# Substitutions in a minibinder against a TfoX N-terminal domain-containing protein

The target is a TfoX N-terminal domain-containing protein from Pleomorphomonadaceae.

Target sequence: MFALCSRRSMVGASMADDGFREFLRDLMEPLGGVAFRKMFGGLSIYQDGMVFALEIDGSLYFKVDDETRGRFVAEDCPQFEYTTKDGRTAQMPYWRAPERLYDEPDEFLDWCRAAVGVARRSEAAKAEEKARKASRKRKAAADTH

Starting binder sequence: SEEEIIEKVVGLFNIDDEEEIKEVLNEIVNSGSPIALFVFFLVASKMPKEKKKKVFKLVKNNEKLKKFIKKVVKENSVPEEIQEVVDEVLKVIQ

This is the structural model for those sequences.
């Protein structure tokens, strides 16, 4: 009964990170189309090619916009940010997932779907802005002649 | 520690002295921390244009940092929120 070798995931200092990442994969599996990619200091989490969440230093962060921000505030879940003593901030539009969701699989998936919704709205807004810029260029080029 | 380095990197918002900026940049390199580099790009993305130019000029003159940036960017996906500033740095350090 001699099972330390069977603990390959316990080898090295990052066993908790590996375990958490496998847990997230399992928990998100019913969402479908989910991919994890290595990024600076963590993972980017995609559905159908759109980033909707990040894993950074053992914490999960969901993409957030004005439509979804309220539920994170209500849970006292902070935005990913770094702030100087005099109030200058470096932040991303990602907020920490409530830890309670890890025991609520169906609700967890609802929060994932909301974050995917944020990602889709962001992509739609970028596509609209790109189309507006293209229209202005065509008008400007036509007006030159 | 990694936390200490990150605090110094965030401090770049308020540092204008060239030698102090160089010291922070060297600490990023010596740390080998991809998170410290991520925070650097996040902070740089929020800098005024003129300060960003000054900082990136100092990056250009730091051979070890250029190698570290290229390695990390090659090995990792770049979050969209910092993609533009990463592209700017890559052009500067060519």
């Amino acid at each position: 009964m001699f099972a330390l070798c069977s603990r390959r995931s316990m080898v090295g200092a990052s066993m908790a990170d590996d375990g958490f990442r496998e847990f997230l994969r399992d928990l998100m599996e019913p969402l479908g189309g989910v991919a994890f990619r290595k990024m600076f200091g963590g993972l980017s989490i995609y559905q159908d090619g759109m980033v909707f969440a990040l894993e950074i230093d053992g914490s999960l962060y969901f993409k957030v916009d004005d439509e979804t921000r309220g539920r994170f505030v209500a849970e006292d879940c902070p935005q990913f940010e770094y702030t100087t003593k005099d109030g200058r901030t470096a932040q991303m539009p990602y907020w920490r997932a409530p830890e309670r969701l890890y025991d609520e699989p169906d609700e967890f998936l609802d929060w994932c779907r909301a974050a995917v919704g944020v990602a889709r709205r962001s992509e739609a807004a970028k596509a609209e802005e790109k189309a507006r810029k293209a229209s202005r260029k065509r008008k400007a080029a036509a007006d030159t002649h | 520690s990694e936390e200490e380095i990150i605090e110094k990197v965030v401090g770049l918002f308020n540092i204008d002295d060239e030698e102090e900026i160089k010291e922070v940049l060297n600490e990023i390199v010596n740390s080998g921390s991809p998170i410290a580099l991520f925070v650097f790009f996040l902070v740089a993305s929020k800098m005024p244009k003129e300060k960003k130019k000054k900082v990136f000029k100092l990056v250009k003159n730091n051979e070890k940092l250029k190698k570290f940036i290229k390695k990390v960017v090659k090995e990792n996906s770049v979050p969209e929120e910092i993609q533009e500033v990463v592209d700017e740095v890559l052009k500067v350090i060519q």

All structures and binding effects described here are computed predictions, and none has been measured in an experiment.

## Trial 1: Lys46Phe

Q: The starting design is our baseline. Its Lys46, in helix 3, only grazes target Arg88, Thr89 and Gln91. What happens if this flexible, charged residue becomes phenylalanine?

A: The substitution is predicted to be deleterious. The ring rests on target Thr89 and Ala90, but binder Phe13 loses target Ala90, binder Val10 loses target Tyr82, and binder Val78 loses target Phe40. The new packing probably does not repay these losses.

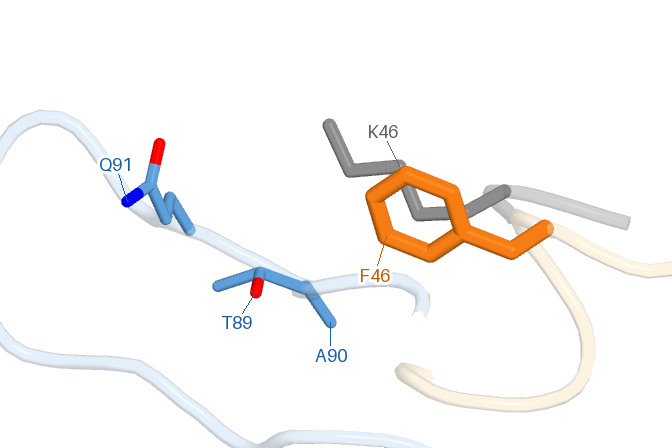
Lys46Phe beside target Thr89, Ala90 and Gln91, with the old side chain gray, the new one orange and target residues blue. Only one of the repeated predictions is pictured each time, with dashes for its possible hydrogen bonds; only those that persist from model to model count as bonds in the text.

## Trial 2: Phe41Thr

Q: Binder Phe41, also in helix 3, lies against target Phe40. How does a small, polar threonine fare here?

A: It ranks far lower than the baseline. The model cannot place the variant on the target with confidence, so there are no new contacts to interpret. Threonine is probably too small and polar to replace a contact between aromatic rings.

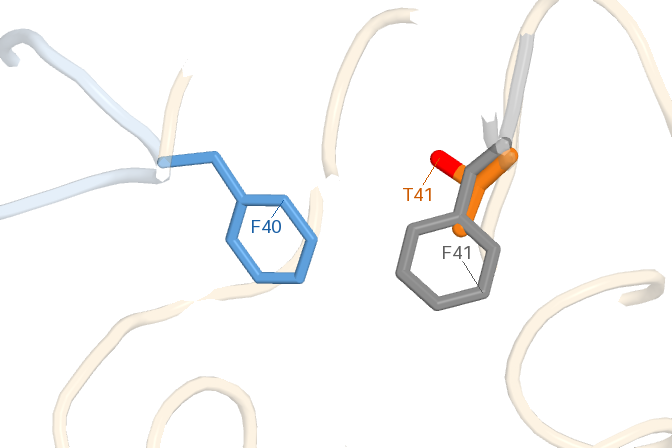
Phe41Thr shown with target Phe40.

## Trial 3: Val78Ile

Q: Val78, in the binder loop after helix 5, also touches target Phe40. Isoleucine keeps the branched shape and adds one carbon. What does that do?

A: It is predicted to be beneficial, and Val78Ile joins the baseline. Ile78 still meets target Phe40, as binder Pro79 now does. Binder Asn76 gives up packing on that residue and gains a hydrogen bond to the backbone of target Met39. The extra bulk may seat the whole loop more snugly.

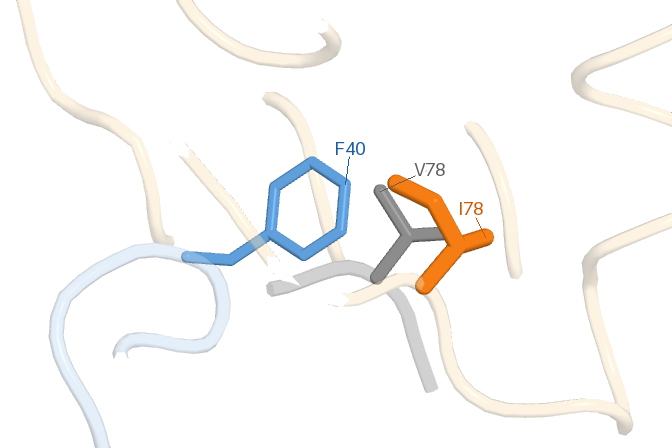
Val78Ile next to target Phe40.

## Trial 4: Lys46Phe with Ile78 present

Q: In the new baseline, binder Lys46 rests against target Ala90. How does phenylalanine fare at this helix 3 position now?

A: The variant is far less likely to bind, by the model, and no reliable arrangement of the complex emerges. Both backgrounds disfavor the ring, which suggests it fits this spot poorly, though no contacts are available to explain the larger penalty.

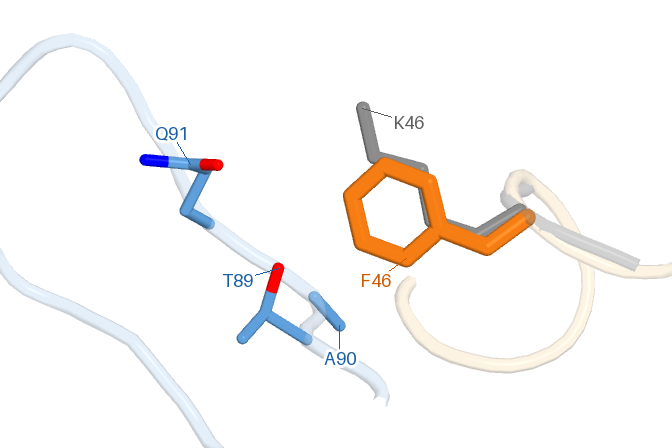
Lys46Phe laid onto the earlier design's pose, with target Thr89, Ala90 and Gln91.

## Trial 5: Pro34Gly

Q: Pro34, in binder helix 3, presses its ring against target Phe40. What follows from exchanging the most constrained residue for the most flexible?

A: The exchange is computed to be unfavorable. Gly34 only brushes target Phe40 and Gly41, although binder Ile35 picks up a contact with target Asp57. Lost nonpolar surface and a looser helix are both plausible causes.

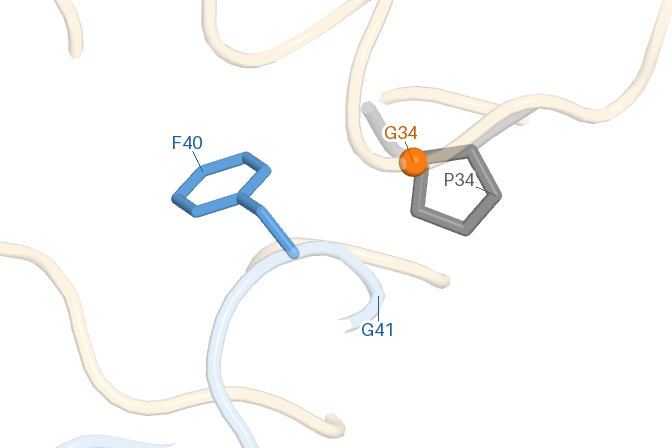
Pro34Gly near target Phe40 and Gly41.

## Trial 6: Glu81Asp

Q: Glu81, in the binder loop, lies across target Met92 and Pro93. Aspartate carries the same charge on a shorter side chain. Does the length matter?

A: It appears to, since the variant ranks lower. Asp81 touches the same target residues, but binder Pro79 loses its contact with target Met92. The shorter side chain may alter how the loop settles on this nonpolar patch.

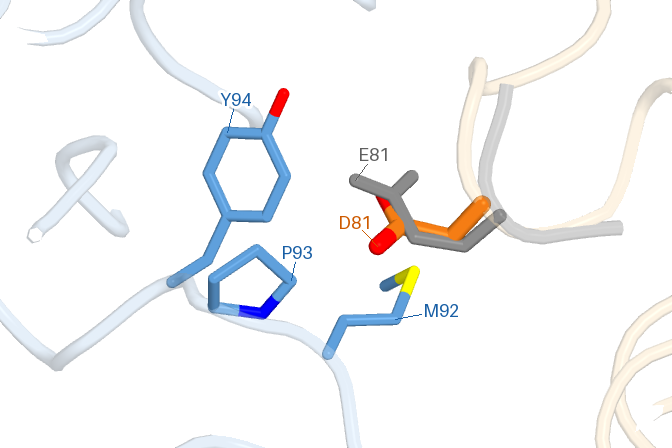
Glu81Asp with target Met92, Pro93 and Tyr94.

## Trial 7: Glu81Ile

Q: The partners of binder Glu81, target Met92 and Pro93, are both nonpolar. What if we offer them isoleucine?

A: This is predicted to be strongly deleterious, and the binder's placement becomes uncertain. Together with the aspartate result, it suggests that the loop prefers a long, flexible side chain, whose stem can pack while its charged tip stays in water.

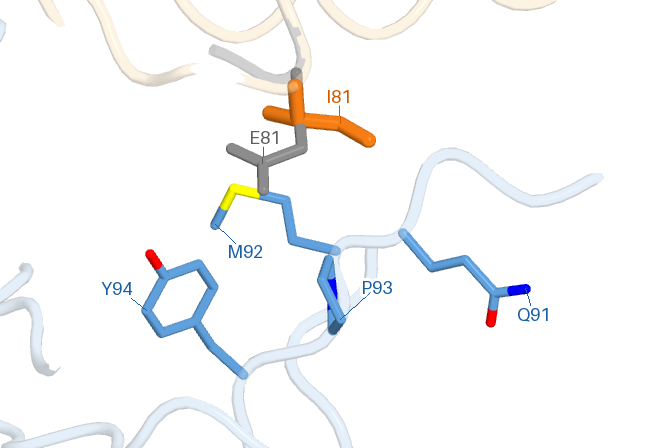
Glu81Ile with target Gln91, Met92, Pro93 and Tyr94.

## Trial 8: Val39Leu

Q: Binder Val39, in helix 3, sits against target Tyr82. What is the effect of leucine, which is also nonpolar but reaches farther?

A: By the model, the variant is less likely to bind. Leu39 still meets target Tyr82 and nothing else is gained or lost, so the contacts do not explain the result.

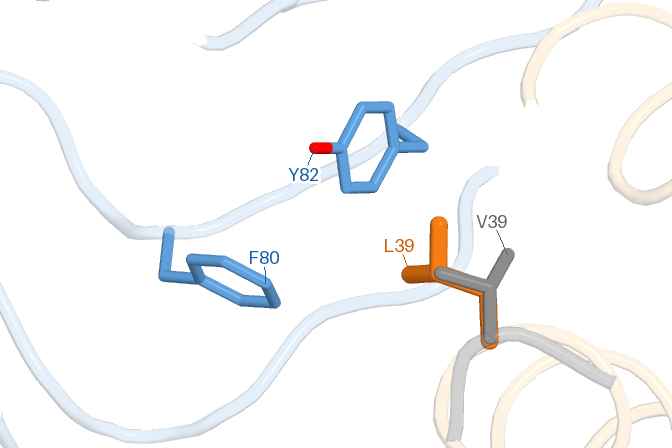
Val39Leu beside target Phe80 and Tyr82.

## Trial 9: Phe13Glu

Q: Phe13, in binder helix 1, covers target Thr84, Arg88, Thr89 and Ala90, and its backbone hydrogen-bonds to that arginine. How does a negatively charged glutamate fare in its place?

A: It is computed to be highly unfavorable. Glu13 makes no lasting contact with the target. New contacts from binder Asn14 to target Arg88 and from binder Ser77 to target Arg37 do not compensate. The broad surface of the ring seems to matter more than a possible charge pair.

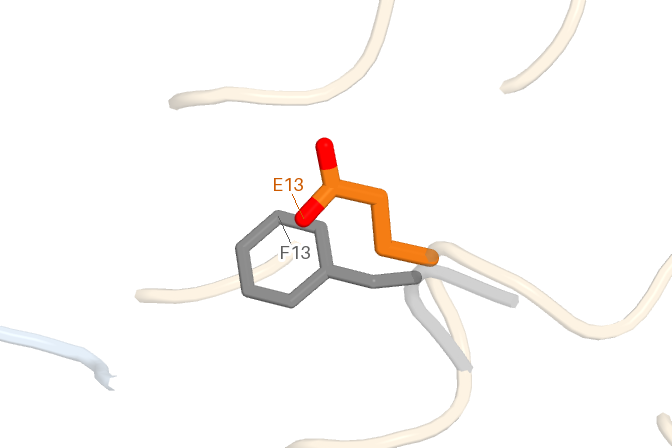
Phe13Glu with the old binder laid onto the new pose and no target residue close enough to draw.

## Trial 10: Glu80Trp

Q: Glu80, in the binder loop, forms salt bridges with target Lys63 and Lys126 but also sits near the negative charge of target Glu123. What happens with a large, uncharged tryptophan?

A: The design ranks far lower. Trp80 only skims target Val51, Glu123 and Lys126. The salt bridges were probably worth more than the repulsion cost, and the ring finds little packing to replace them.

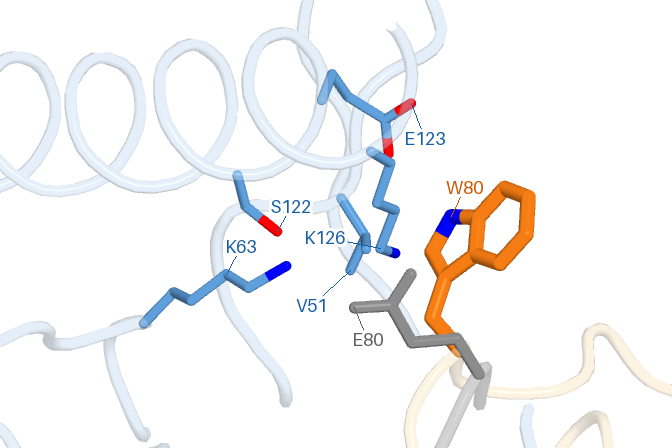
Glu80Trp among target Val51, Lys63, Ser122, Glu123 and Lys126.

## Trial 11: Phe38Ile

Q: Binder Phe38, in helix 3, nestles among target Met39, Phe40, Phe80 and Met92. How does isoleucine, another hydrophobic residue, compare?

A: It is predicted to be strongly deleterious. Ile38 holds no steady contact, and the binder shifts on the target. Binder Ile35 now reaches target Tyr82, but binder Phe13 leaves target Ala90, binder Phe41 leaves target Phe40, and binder Asn76 loses its hydrogen bond to target Met39. The ring probably anchors the whole arrangement with a reach that isoleucine lacks.

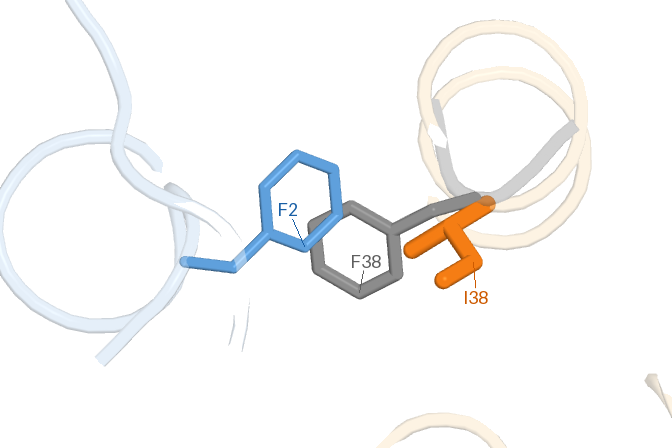
Phe38Ile with the old binder laid onto the new pose and target Phe2 drawn.

## Trial 12: Asn76Gln

Q: Asn76, in the binder loop, touches target Lys38 and Met39 and hydrogen-bonds to the target backbone at Met39 and Phe40. What if glutamine holds the same amide one carbon farther out?

A: The model finds the variant far less likely to bind. Gln76 keeps the packing, but its hydrogen bonds now go to the backbone of target Phe40 and Gly41. The exact placement of the amide seems to matter, perhaps especially the bond to target Met39.

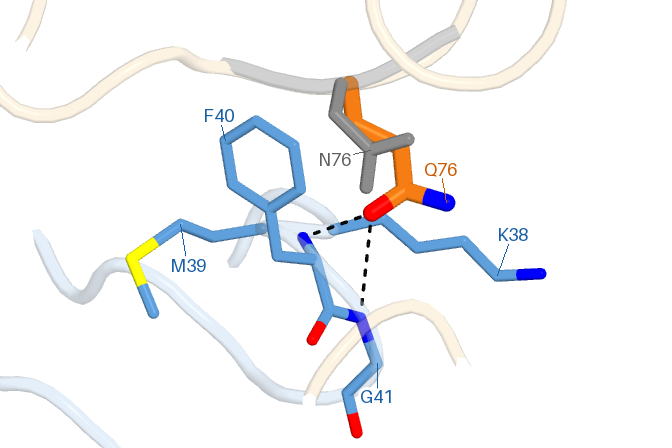
Asn76Gln alongside target Lys38, Met39, Phe40 and Gly41.

## Trial 13: Ile6Glu

Q: Ile6, in binder helix 1, leans on target Tyr82. What does a charged glutamate do to this nonpolar contact?

A: The substitution is predicted to be neutral, and the baseline keeps Ile6. Glu6 still lies against target Tyr82 and adds a hydrogen bond to it. That bond may roughly offset the cost of drawing a charge partly out of water.

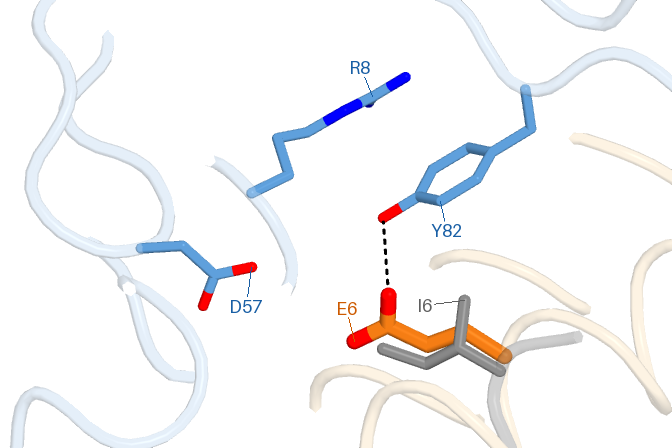
Ile6Glu with target Arg8, Asp57 and Tyr82.

## Trial 14: Ile35Arg

Q: In the baseline, Ile35 of binder helix 3 makes only glancing contact with target Phe40 and Gly41. How does a long, positively charged arginine fare?

A: It is computed to be highly favorable, and Ile35Arg joins Val78Ile in the baseline. Arg35 lies against target Asp57 and forms a salt bridge with it, while its backbone hydrogen-bonds to the backbone of target Phe40. Binder Leu42 gains target Tyr82 and binder Asn76 regains packing on target Phe40, though binder Val10 loses target Thr84. The likely reason is that an underused position now reaches a complementary charge.

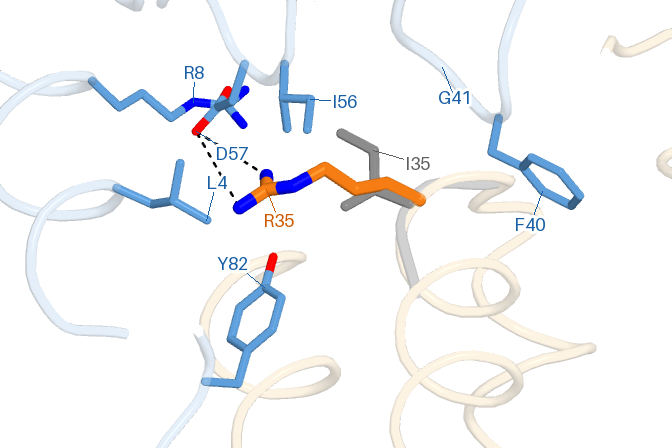
Ile35Arg with target residues including Phe40, Gly41, Asp57 and Tyr82.

## Trial 15: Phe41Ala

Q: With Arg35 in place, binder Phe41 still rests on target Phe40. What happens if we trim it to alanine, a residue well suited to helices?

A: The variant ranks lower. Ala41 has no stable contact with the target, and binder Asn76 loses its hydrogen bond to the backbone of target Met39. As with threonine, the missing ring is the probable cause. The two trials have different baselines, so their penalties are not directly comparable.

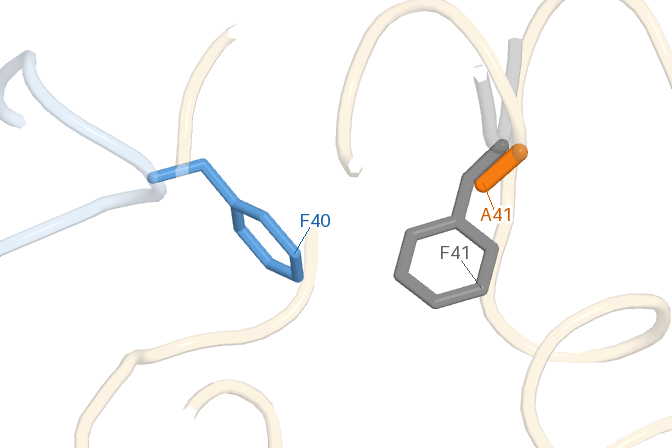
Phe41Ala shown with target Phe40.

## Trial 16: Val72Ile

Q: Val72, in binder helix 5, is another neighbor of target Phe40. What does the added carbon of isoleucine do here?

A: It is predicted to be neutral, so Val72 stays. Ile72 touches the same target residue, with no change elsewhere. The same exchange at binder position 78 came with new contacts in the loop, which may be why the outcomes differ.

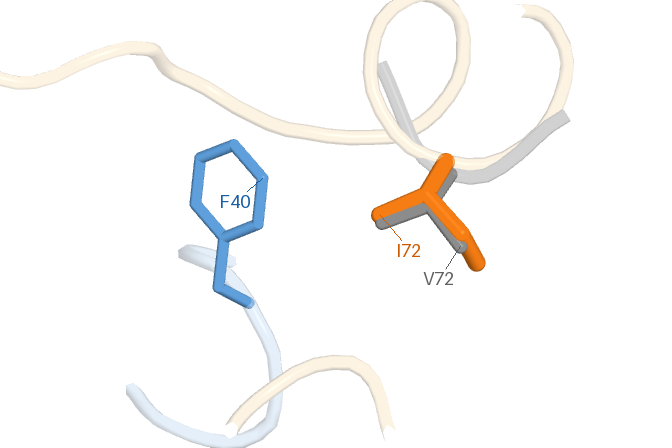
Val72Ile next to target Phe40.

## Trial 17: Asn76Tyr

Q: Binder Asn76 now lies along target Lys38, Met39 and Phe40, hydrogen-bonding to the backbone of the latter two. How does an aromatic tyrosine fare at this loop position?

A: It is computed to be highly unfavorable. Tyr76 keeps the packing but makes neither hydrogen bond. Binder Arg35 gains contact with target Gly41 but loses its backbone bond to target Phe40, while binder Phe38 leaves target Met39 and binder Pro79 leaves target Phe40. Alongside the glutamine result, this suggests that the site suits a short, precisely placed amide.

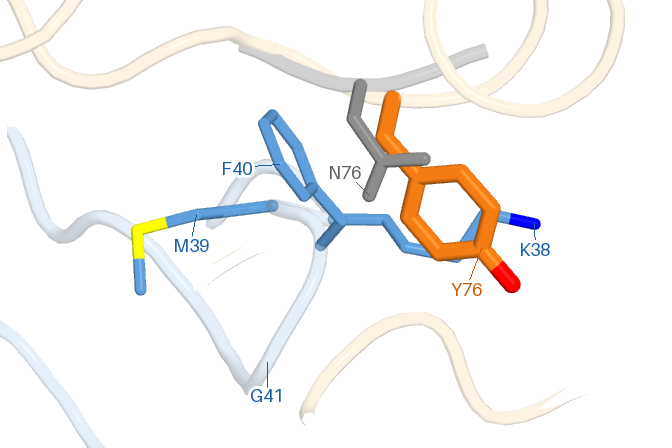
Asn76Tyr alongside target Lys38, Met39, Phe40 and Gly41.

## The final design: Val78Ile and Ile35Arg

The best design carries Val78Ile and Ile35Arg. It ranks far higher than the starting design, and its interface is predicted with confidence.

Final binder sequence: SEEEIIEKVVGLFNIDDEEEIKEVLNEIVNSGSPRALFVFFLVASKMPKEKKKKVFKLVKNNEKLKKFIKKVVKENSIPEEIQEVVDEVLKVIQ

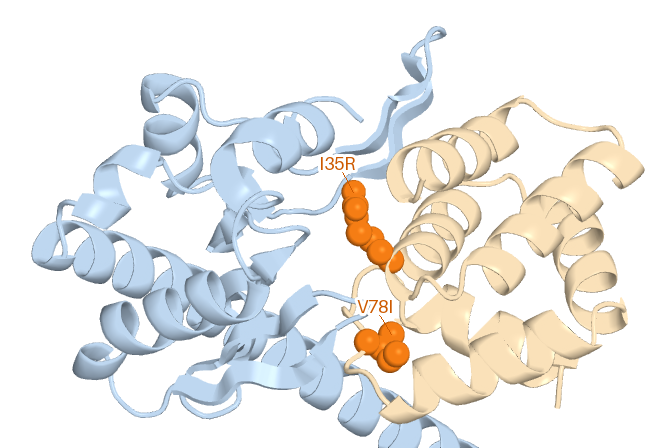
The whole final complex, with the target pale blue, the binder pale orange and the side chains changed by Val78Ile and Ile35Arg as orange spheres.

## What does this target want from a binder?

The predictions favor a nonpolar enclosure around target Phe40, built from aromatic rings at binder positions 38 and 41, proline at 34, isoleucine at 78 and either valine or isoleucine at 72. They also favor binder Phe13 against target Thr84 and Arg88 to Ala90. Facing target Tyr82, binder position 39 prefers valine to leucine, while position 6 accepts isoleucine or glutamate.

Among polar residues, the model favors binder Arg35 paired with target Asp57, binder Glu80 paired with target Lys126, and binder Asn76 bonded to the target backbone at Met39 and Phe40. Against target Met92 and Pro93, binder position 81 does better with glutamate than with aspartate or isoleucine.

The predictions argue against removing the binder's interface rings, putting glycine at 34, enlarging Asn76, or swapping Lys46 or Glu80 for a bulky aromatic. Even a substitution that keeps the same chemistry deserves care, since a single carbon can move predicted binding in either direction.